Substitutions in a minibinder against pyruvate kinase

The target is pyruvate kinase from Haemophilus parahaemolyticus.

Target sequence: MKPFDLEEALQGKPVQLRNGNKAFIQTDLRKLGLLESITPYVIKGISVASDGADWHEYSWTANGQSLEGYIDRDSDIIGMYEEPTPTITVTLPIPFKPKVGEQYFYIGGLNSMVSEGNFNNGIFEKLVVSAGFCFRTEEDAQAWLDTMKEALNE

Starting binder: MKKKYRTRTITAPREKFRKYFNAPEILKIFLRFAKSSDDPEEVLPLFLRFSSYLFKDDGVVPFSIDPEDDD

Predicted structure:
Amino acid sequence: MKPFDLEEALQGKPVQLRNGNKAFIQTDLRKLGLLESITPYVIKGISVASDGADWHEYSWTANGQSLEGYIDRDSDIIGMYEEPTPTITVTLPIPFKPKVGEQYFYIGGLNSMVSEGNFNNGIFEKLVVSAGFCFRTEEDAQAWLDTMKEALNE
Amino acid sequence: MKKKYRTRTITAPREKFRKYFNAPEILKIFLRFAKSSDDPEEVLPLFLRFSSYLFKDDGVVPFSIDPEDDD
């Protein structure tokens, strides 16, 4: 998580609260002449519900500590908000580690083809096994390829 | 149905799957470089560092680079 950066937040970049909410800083009251000796809670902002139908007001110190911090720290700013990365779900065959002398099937790079070998525990074969590209059957190796191509739209 | 149900379901960012999909060609490139090197011991640590970057935080890869880490 990127650390809290007040200047970026004042430019409109959202912040992450400890309670999971995304919030926006609207203003720094020090720019209007308010002294921190009067109150340390000089940063004002809001969160808006994802449907736009509700909102909450917040006050923080310049370091992101919430006015409500005497109750709990749930409204503290803990960093800059980062949009959740979209995920996909893929079901893949489980690879295996061959014994010396066993036939195995592996994924052969950008050729997008299944390759075959007899295991001798060489450097390349150790890497292929360790990386999870070694399969007991041609069908499993091909299913891996087909599934990954479909999932990546290739 | 003749396939055994030996599969794993993985949820991760698309980019991590793309890195994993590209890894076999990268491994072949490193192997070719190591075979042509007068000192394969210089190449292997660089490959291990690069492979760790590809795999360590990736829920897509079921195993570490070293098969012994699976045990």

Every structure and binding effect described here is a computational prediction, not a measurement.

The binder's F17, in its first helix, rests against the target's I88, V90 and M148. Is F17→R likely to strengthen binding? No, it probably weakens it greatly. The variant cannot be placed on the target with confidence, presumably because a charged side chain is costly to bury among hydrophobic ones. The starting design remains our baseline, the best design so far.

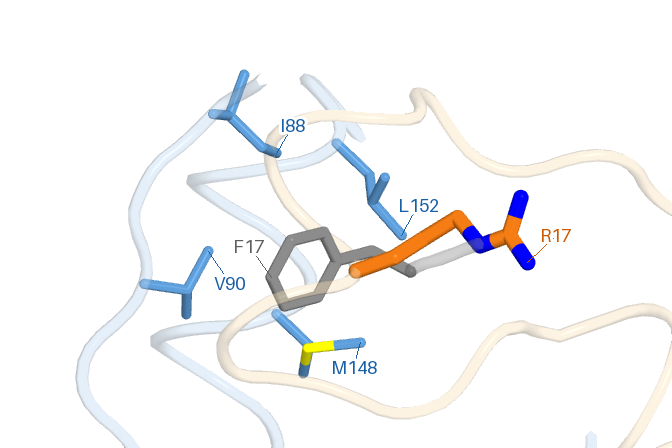
F17→R laid onto the earlier design's pose, with the old side chain gray, the new one orange, and target residues I88, V90, M148 and L152 blue. These views use one predicted model apiece and draw its polar contacts as dashes; the text counts only contacts that most of the models share.

On the binder's strand, A12 shares a backbone hydrogen bond with the target's I88. Does A12→M make this a weaker binder? No, a stronger one is predicted, and it becomes the baseline. The backbone bond persists while nearby contacts shift. Binder R14 gains a backbone bond with target P86, and binder F17 trades target V90 for A151 and L152, although binder P13 leaves target T87 and binder R18 loses its salt bridge to target E154. The longer backbone pairing may explain the gain.

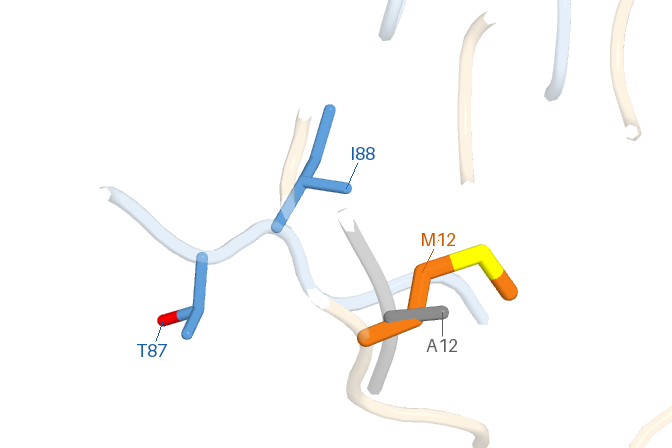
A12→M beside target residues T87 and I88.

The binder's E25, in the first helix, touches the target's L110 and hydrogen-bonds to its backbone. Is E25→L expected to bind less well than the baseline? Yes, much weaker binding is predicted. No reliable bound arrangement emerges. Leucine's side chain cannot form that hydrogen bond, which suggests that the polar link helps hold the helix in place.

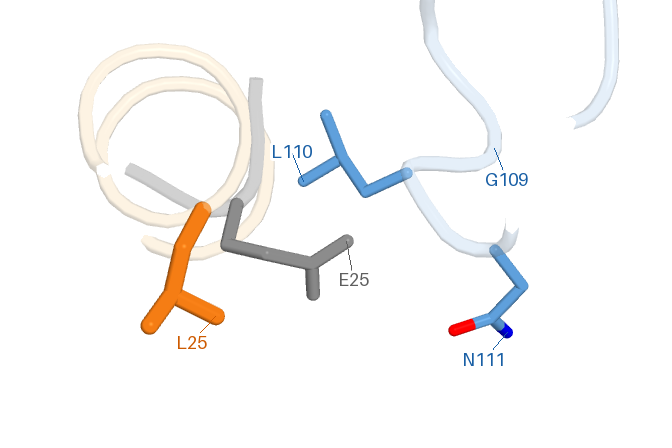
E25→L with target residues G109, L110 and N111.

A turn further along, the binder's K28 only grazes the target's G108 and S112. What is the verdict on K28→Y? Strongly unfavorable: predicted binding is far weaker, and the binder's placement becomes uncertain. Lysine's faint contacts do not explain so large a loss; perhaps a rigid ring fits poorly beside this target loop.

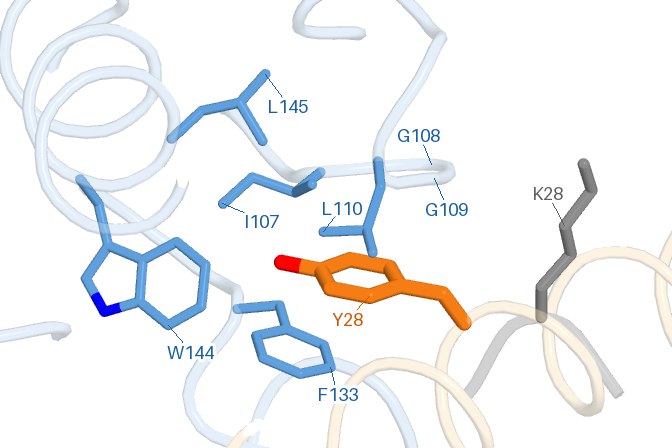
K28→Y with target residues I107 to L110, F133, W144 and L145.

Back on the strand, the binder's I10 pairs its backbone with the target's V90. Suppose we need a binder at least as good as the baseline: does I10→Q clear that bar? No, it is predicted to fall short. The pairing survives, but contacts shift elsewhere, with binder F17 losing target L152 and binder F21 losing target K149. Isoleucine, hydrophobic and branched near the backbone, probably suits this strand better than polar glutamine.

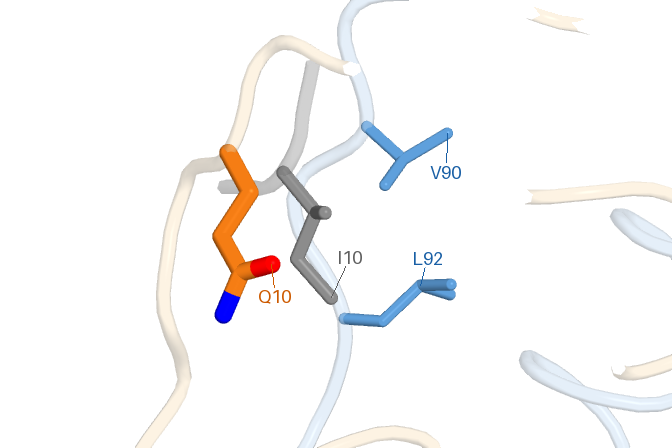
I10→Q beside target residues V90 and L92.

The binder's L31, in the first helix, lies against the target's F124, L127 and V128. Is L31→Q likely to strengthen binding? No, it is probably neutral, so the baseline stands. Glutamine gives up target V128 but keeps the other neighbors and hydrogen-bonds to the backbone of target F124. The new bond may offset the lost hydrophobic contact.

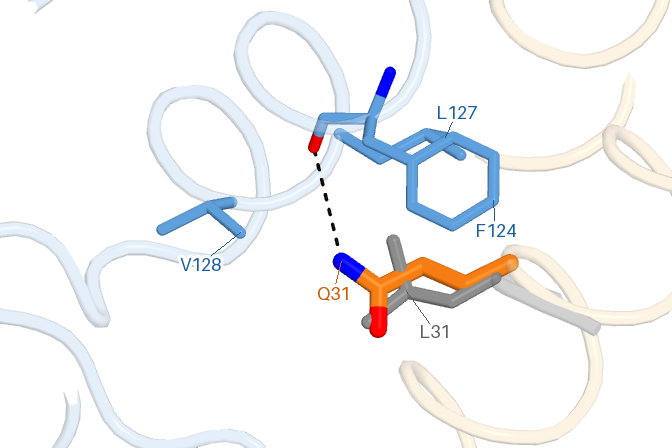
L31→Q with target residues F124, L127 and V128.

The binder's strand residue R8 pairs with the backbone of the target's L92 and leans on its I94. Does R8→I make this a weaker binder? Yes, far weaker by prediction, with no trustworthy model of the complex. Isoleucine generally favors strands, so the loss may reflect a need for arginine's reach or charge.

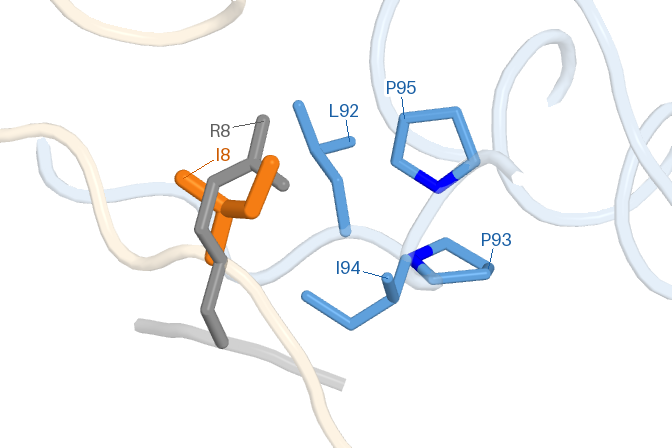
R8→I with target residues L92, P93, I94 and P95.

Return to the binder's F17, now nestled among the target's I88, M148, A151 and L152. Would we expect F17→I to bind less well than the baseline? Yes, weaker binding is expected. Isoleucine touches the same residues, but binder P24, L31 and F47 lose contact with target L110, V128 and S130, respectively. Taken with the arginine result, this suggests that the site prefers a side chain that is both hydrophobic and large.

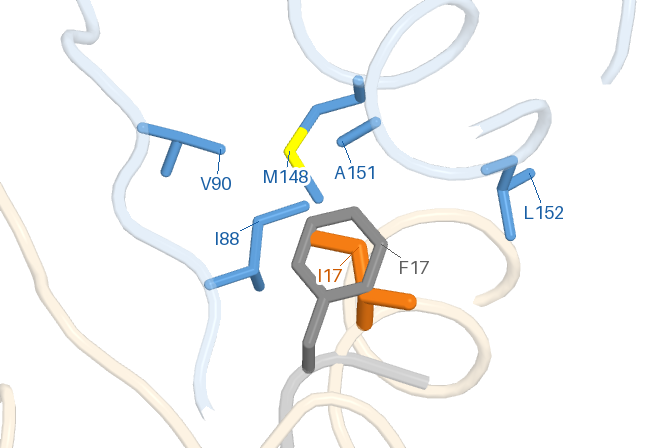
F17→I among target residues I88, V90, M148, A151 and L152.

The binder's T9, on the strand, hydrogen-bonds to the target's T91. What is the verdict on T9→E? Favorable: predicted binding is stronger, and the substitution joins the baseline. Glutamate gives up that hydrogen bond and lies against target T89 instead. These contacts offer no clear reason for the improvement.

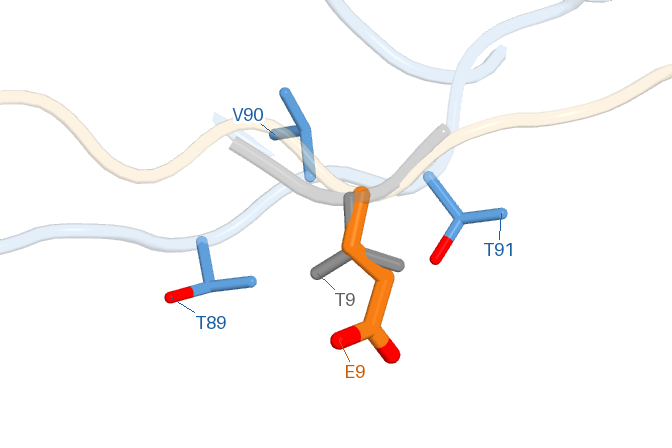
T9→E beside target residues T89, V90 and T91.

At the start of the first helix, the binder's R14 touches the target's P86, pairs with its backbone, and hydrogen-bonds to the backbone of target E154. Does R14→K at least match the baseline? No, it falls short in the prediction. Lysine keeps the contacts with target P86 and adds T87, but the bond to E154 disappears. Its shorter reach may contribute, though contacts also shift elsewhere and the cause is uncertain.

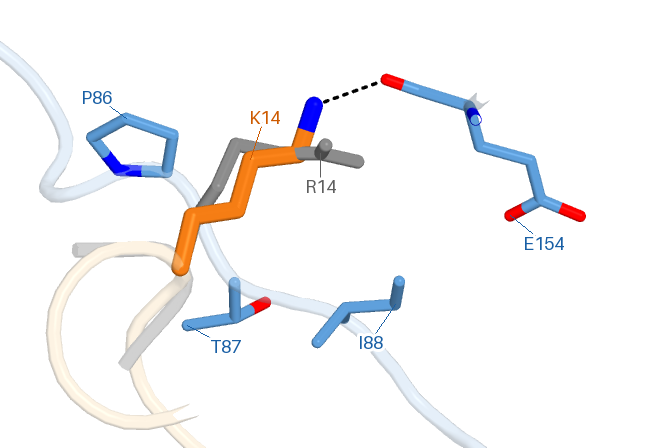
R14→K with target residues P86, T87, I88 and E154.

In the same helix, the binder's R18 rests on the target's L152. Is R18→W likely to strengthen binding? No, it is probably neutral, and arginine stays. Tryptophan meets the same leucine and nothing new, so its extra surface apparently goes unused.

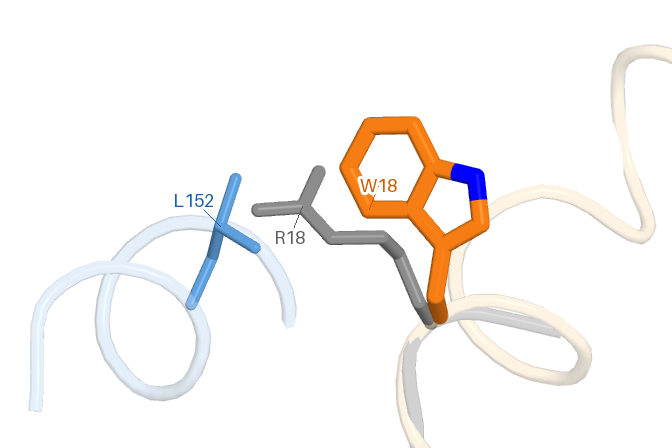
R18→W beside target residue L152.

In the second helix, the binder's F47 sits against the target's L127, S130 and A131. Does F47→Y make this a weaker binder? No, a stronger one is predicted, and it becomes the baseline. Tyrosine keeps the same neighbors. Its hydroxyl may suit the partly polar surface around target S130, but no new hydrogen bond appears to confirm that.

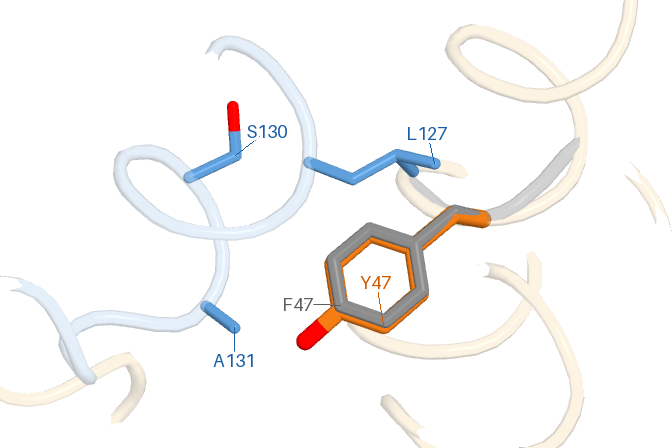
F47→Y with target residues L127, S130 and A131.

In the loop before the strand, the binder's Y5 touches the target's T137 and D140. Is Y5→L expected to bind less well than the baseline? No, comparable binding is predicted, and the baseline is unchanged. Leucine makes no lasting contact with the target, which suggests that tyrosine's contacts here contribute little.

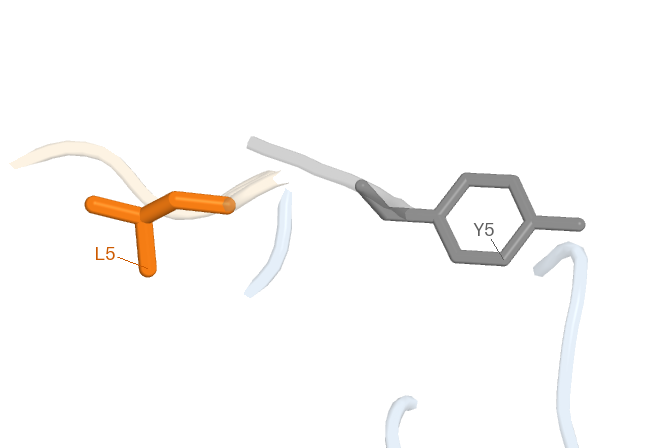
Y5→L, with the old binder laid onto the new pose and no target residue near enough to draw.

The binder's I10, still paired with the target's V90, also touches target L92. What is the verdict on I10→Y? Unfavorable: predicted binding is weaker. Tyrosine retains both interactions, so lost contacts are not the explanation. Since glutamine also fares worse, a compact, branched hydrophobic side chain seems to fit best.

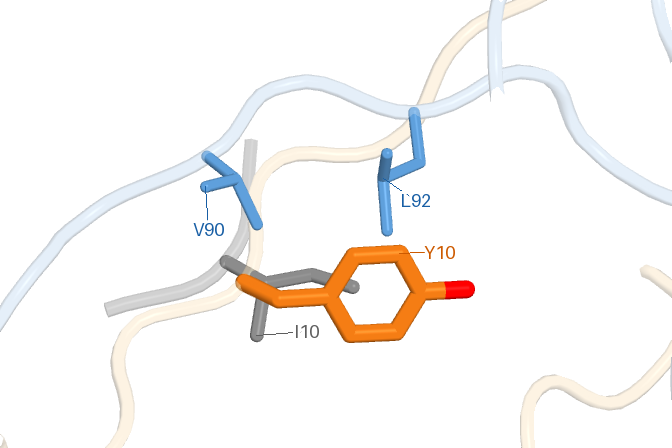
I10→Y beside target residues V90 and L92.

The binder's F21, in the first helix, lies among the target's L110, M148, K149 and L152. If we need binding at least as good as the baseline's, does F21→E clear the bar? No, it is predicted to fall far short. Glutamate keeps only target M148 and L152. Binder P24 also loses target G109 and L110, and binder E25 loses its backbone bond partner, target L110. The ring probably bridges the target's helix and loop in a way that a smaller, charged group cannot.

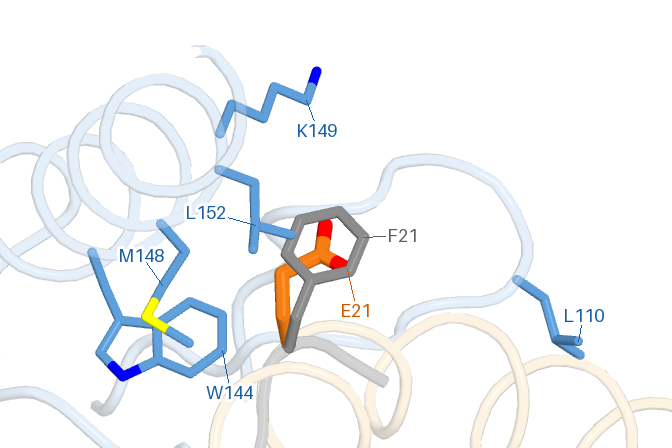
F21→E among target residues L110, W144, M148, K149 and L152.

With Y47 now in the baseline, the binder's R14 still bonds to the backbones of the target's P86 and E154. Is R14→K likely to strengthen binding in this setting? No, it is probably neutral, and arginine is kept. Lysine again holds target P86, gains T87 and loses E154. The same local exchange accompanied a predicted loss earlier, so the bond to target E154 seems not to be decisive by itself.

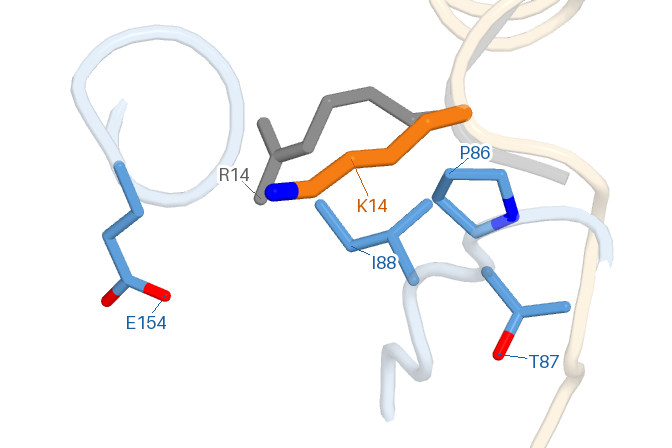
R14→K with the target's P86, T87, I88 and E154.

In a loop near the binder's C-terminus, D66 shares a backbone hydrogen bond with the target's P95. Does D66→N make this a weaker binder? No, predicted binding is essentially unchanged, and the baseline stands. Asparagine has no stable target contact, while binder F63 picks up target L92. Either the bond matters little or the new contact compensates.

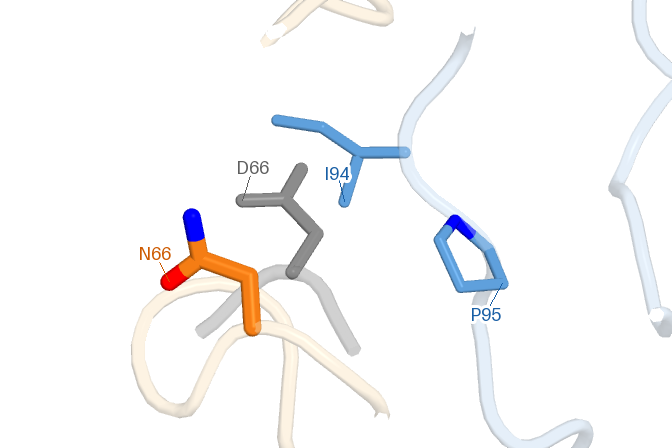
D66→N with target residues I94 and P95.

On the strand, the binder's E9 lies against the target's T89. Would we expect E9→R to bind less well than the baseline? No, comparable binding is expected, and glutamate stays. Arginine only brushes target T89, V90 and T91. Because opposite charges fare alike, the earlier gain over threonine probably does not depend on negative charge.

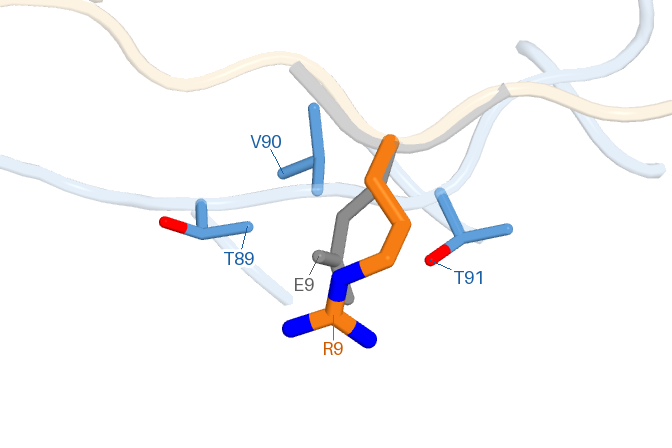
E9→R beside target residues T89, V90 and T91.

The best design overall carries T9→E + A12→M + F47→Y. It is predicted to bind far better than the starting design, and its interface is modelled with confidence.

Final binder: MKKKYRTREITMPREKFRKYFNAPEILKIFLRFAKSSDDPEEVLPLYLRFSSYLFKDDGVVPFSIDPEDDD

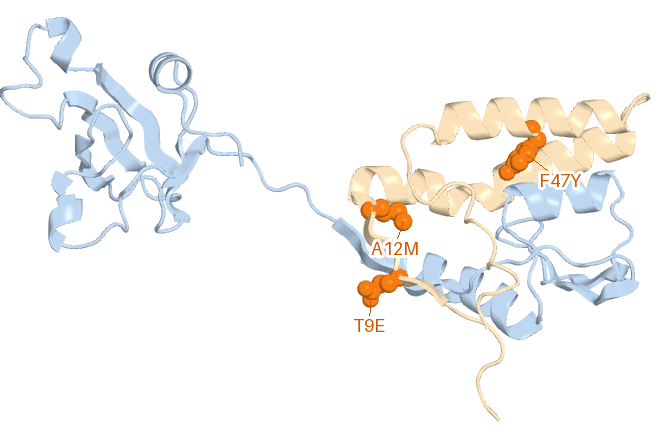
The whole final complex, with the target pale blue, the binder pale orange, and side chains that differ from the start as orange spheres.

So what does this target want from a binder? The predictions favor backbone pairing from binder positions 6 to 14 along target residues P86 to I94. Within that stretch they prefer arginine to isoleucine at 8, a long charged side chain to threonine at 9, isoleucine to glutamine or tyrosine at 10, and methionine to alanine at 12. Arginine at 14 does at least as well as lysine.

They also favor helices that cover the target's hydrophobic surface. That means phenylalanines at binder positions 17 and 21 against target M148 and L152, glutamate at binder position 25 bonding to the backbone of target L110, and tyrosine at binder position 47 over target L127, S130 and A131.

Besides isoleucine at binder position 8, the predictions argue most strongly against charge at 17 or 21, leucine at 25, and tyrosine in place of lysine at 28. Binder positions 5, 18, 31 and 66 tolerate the substitutions tried, with no predicted gain.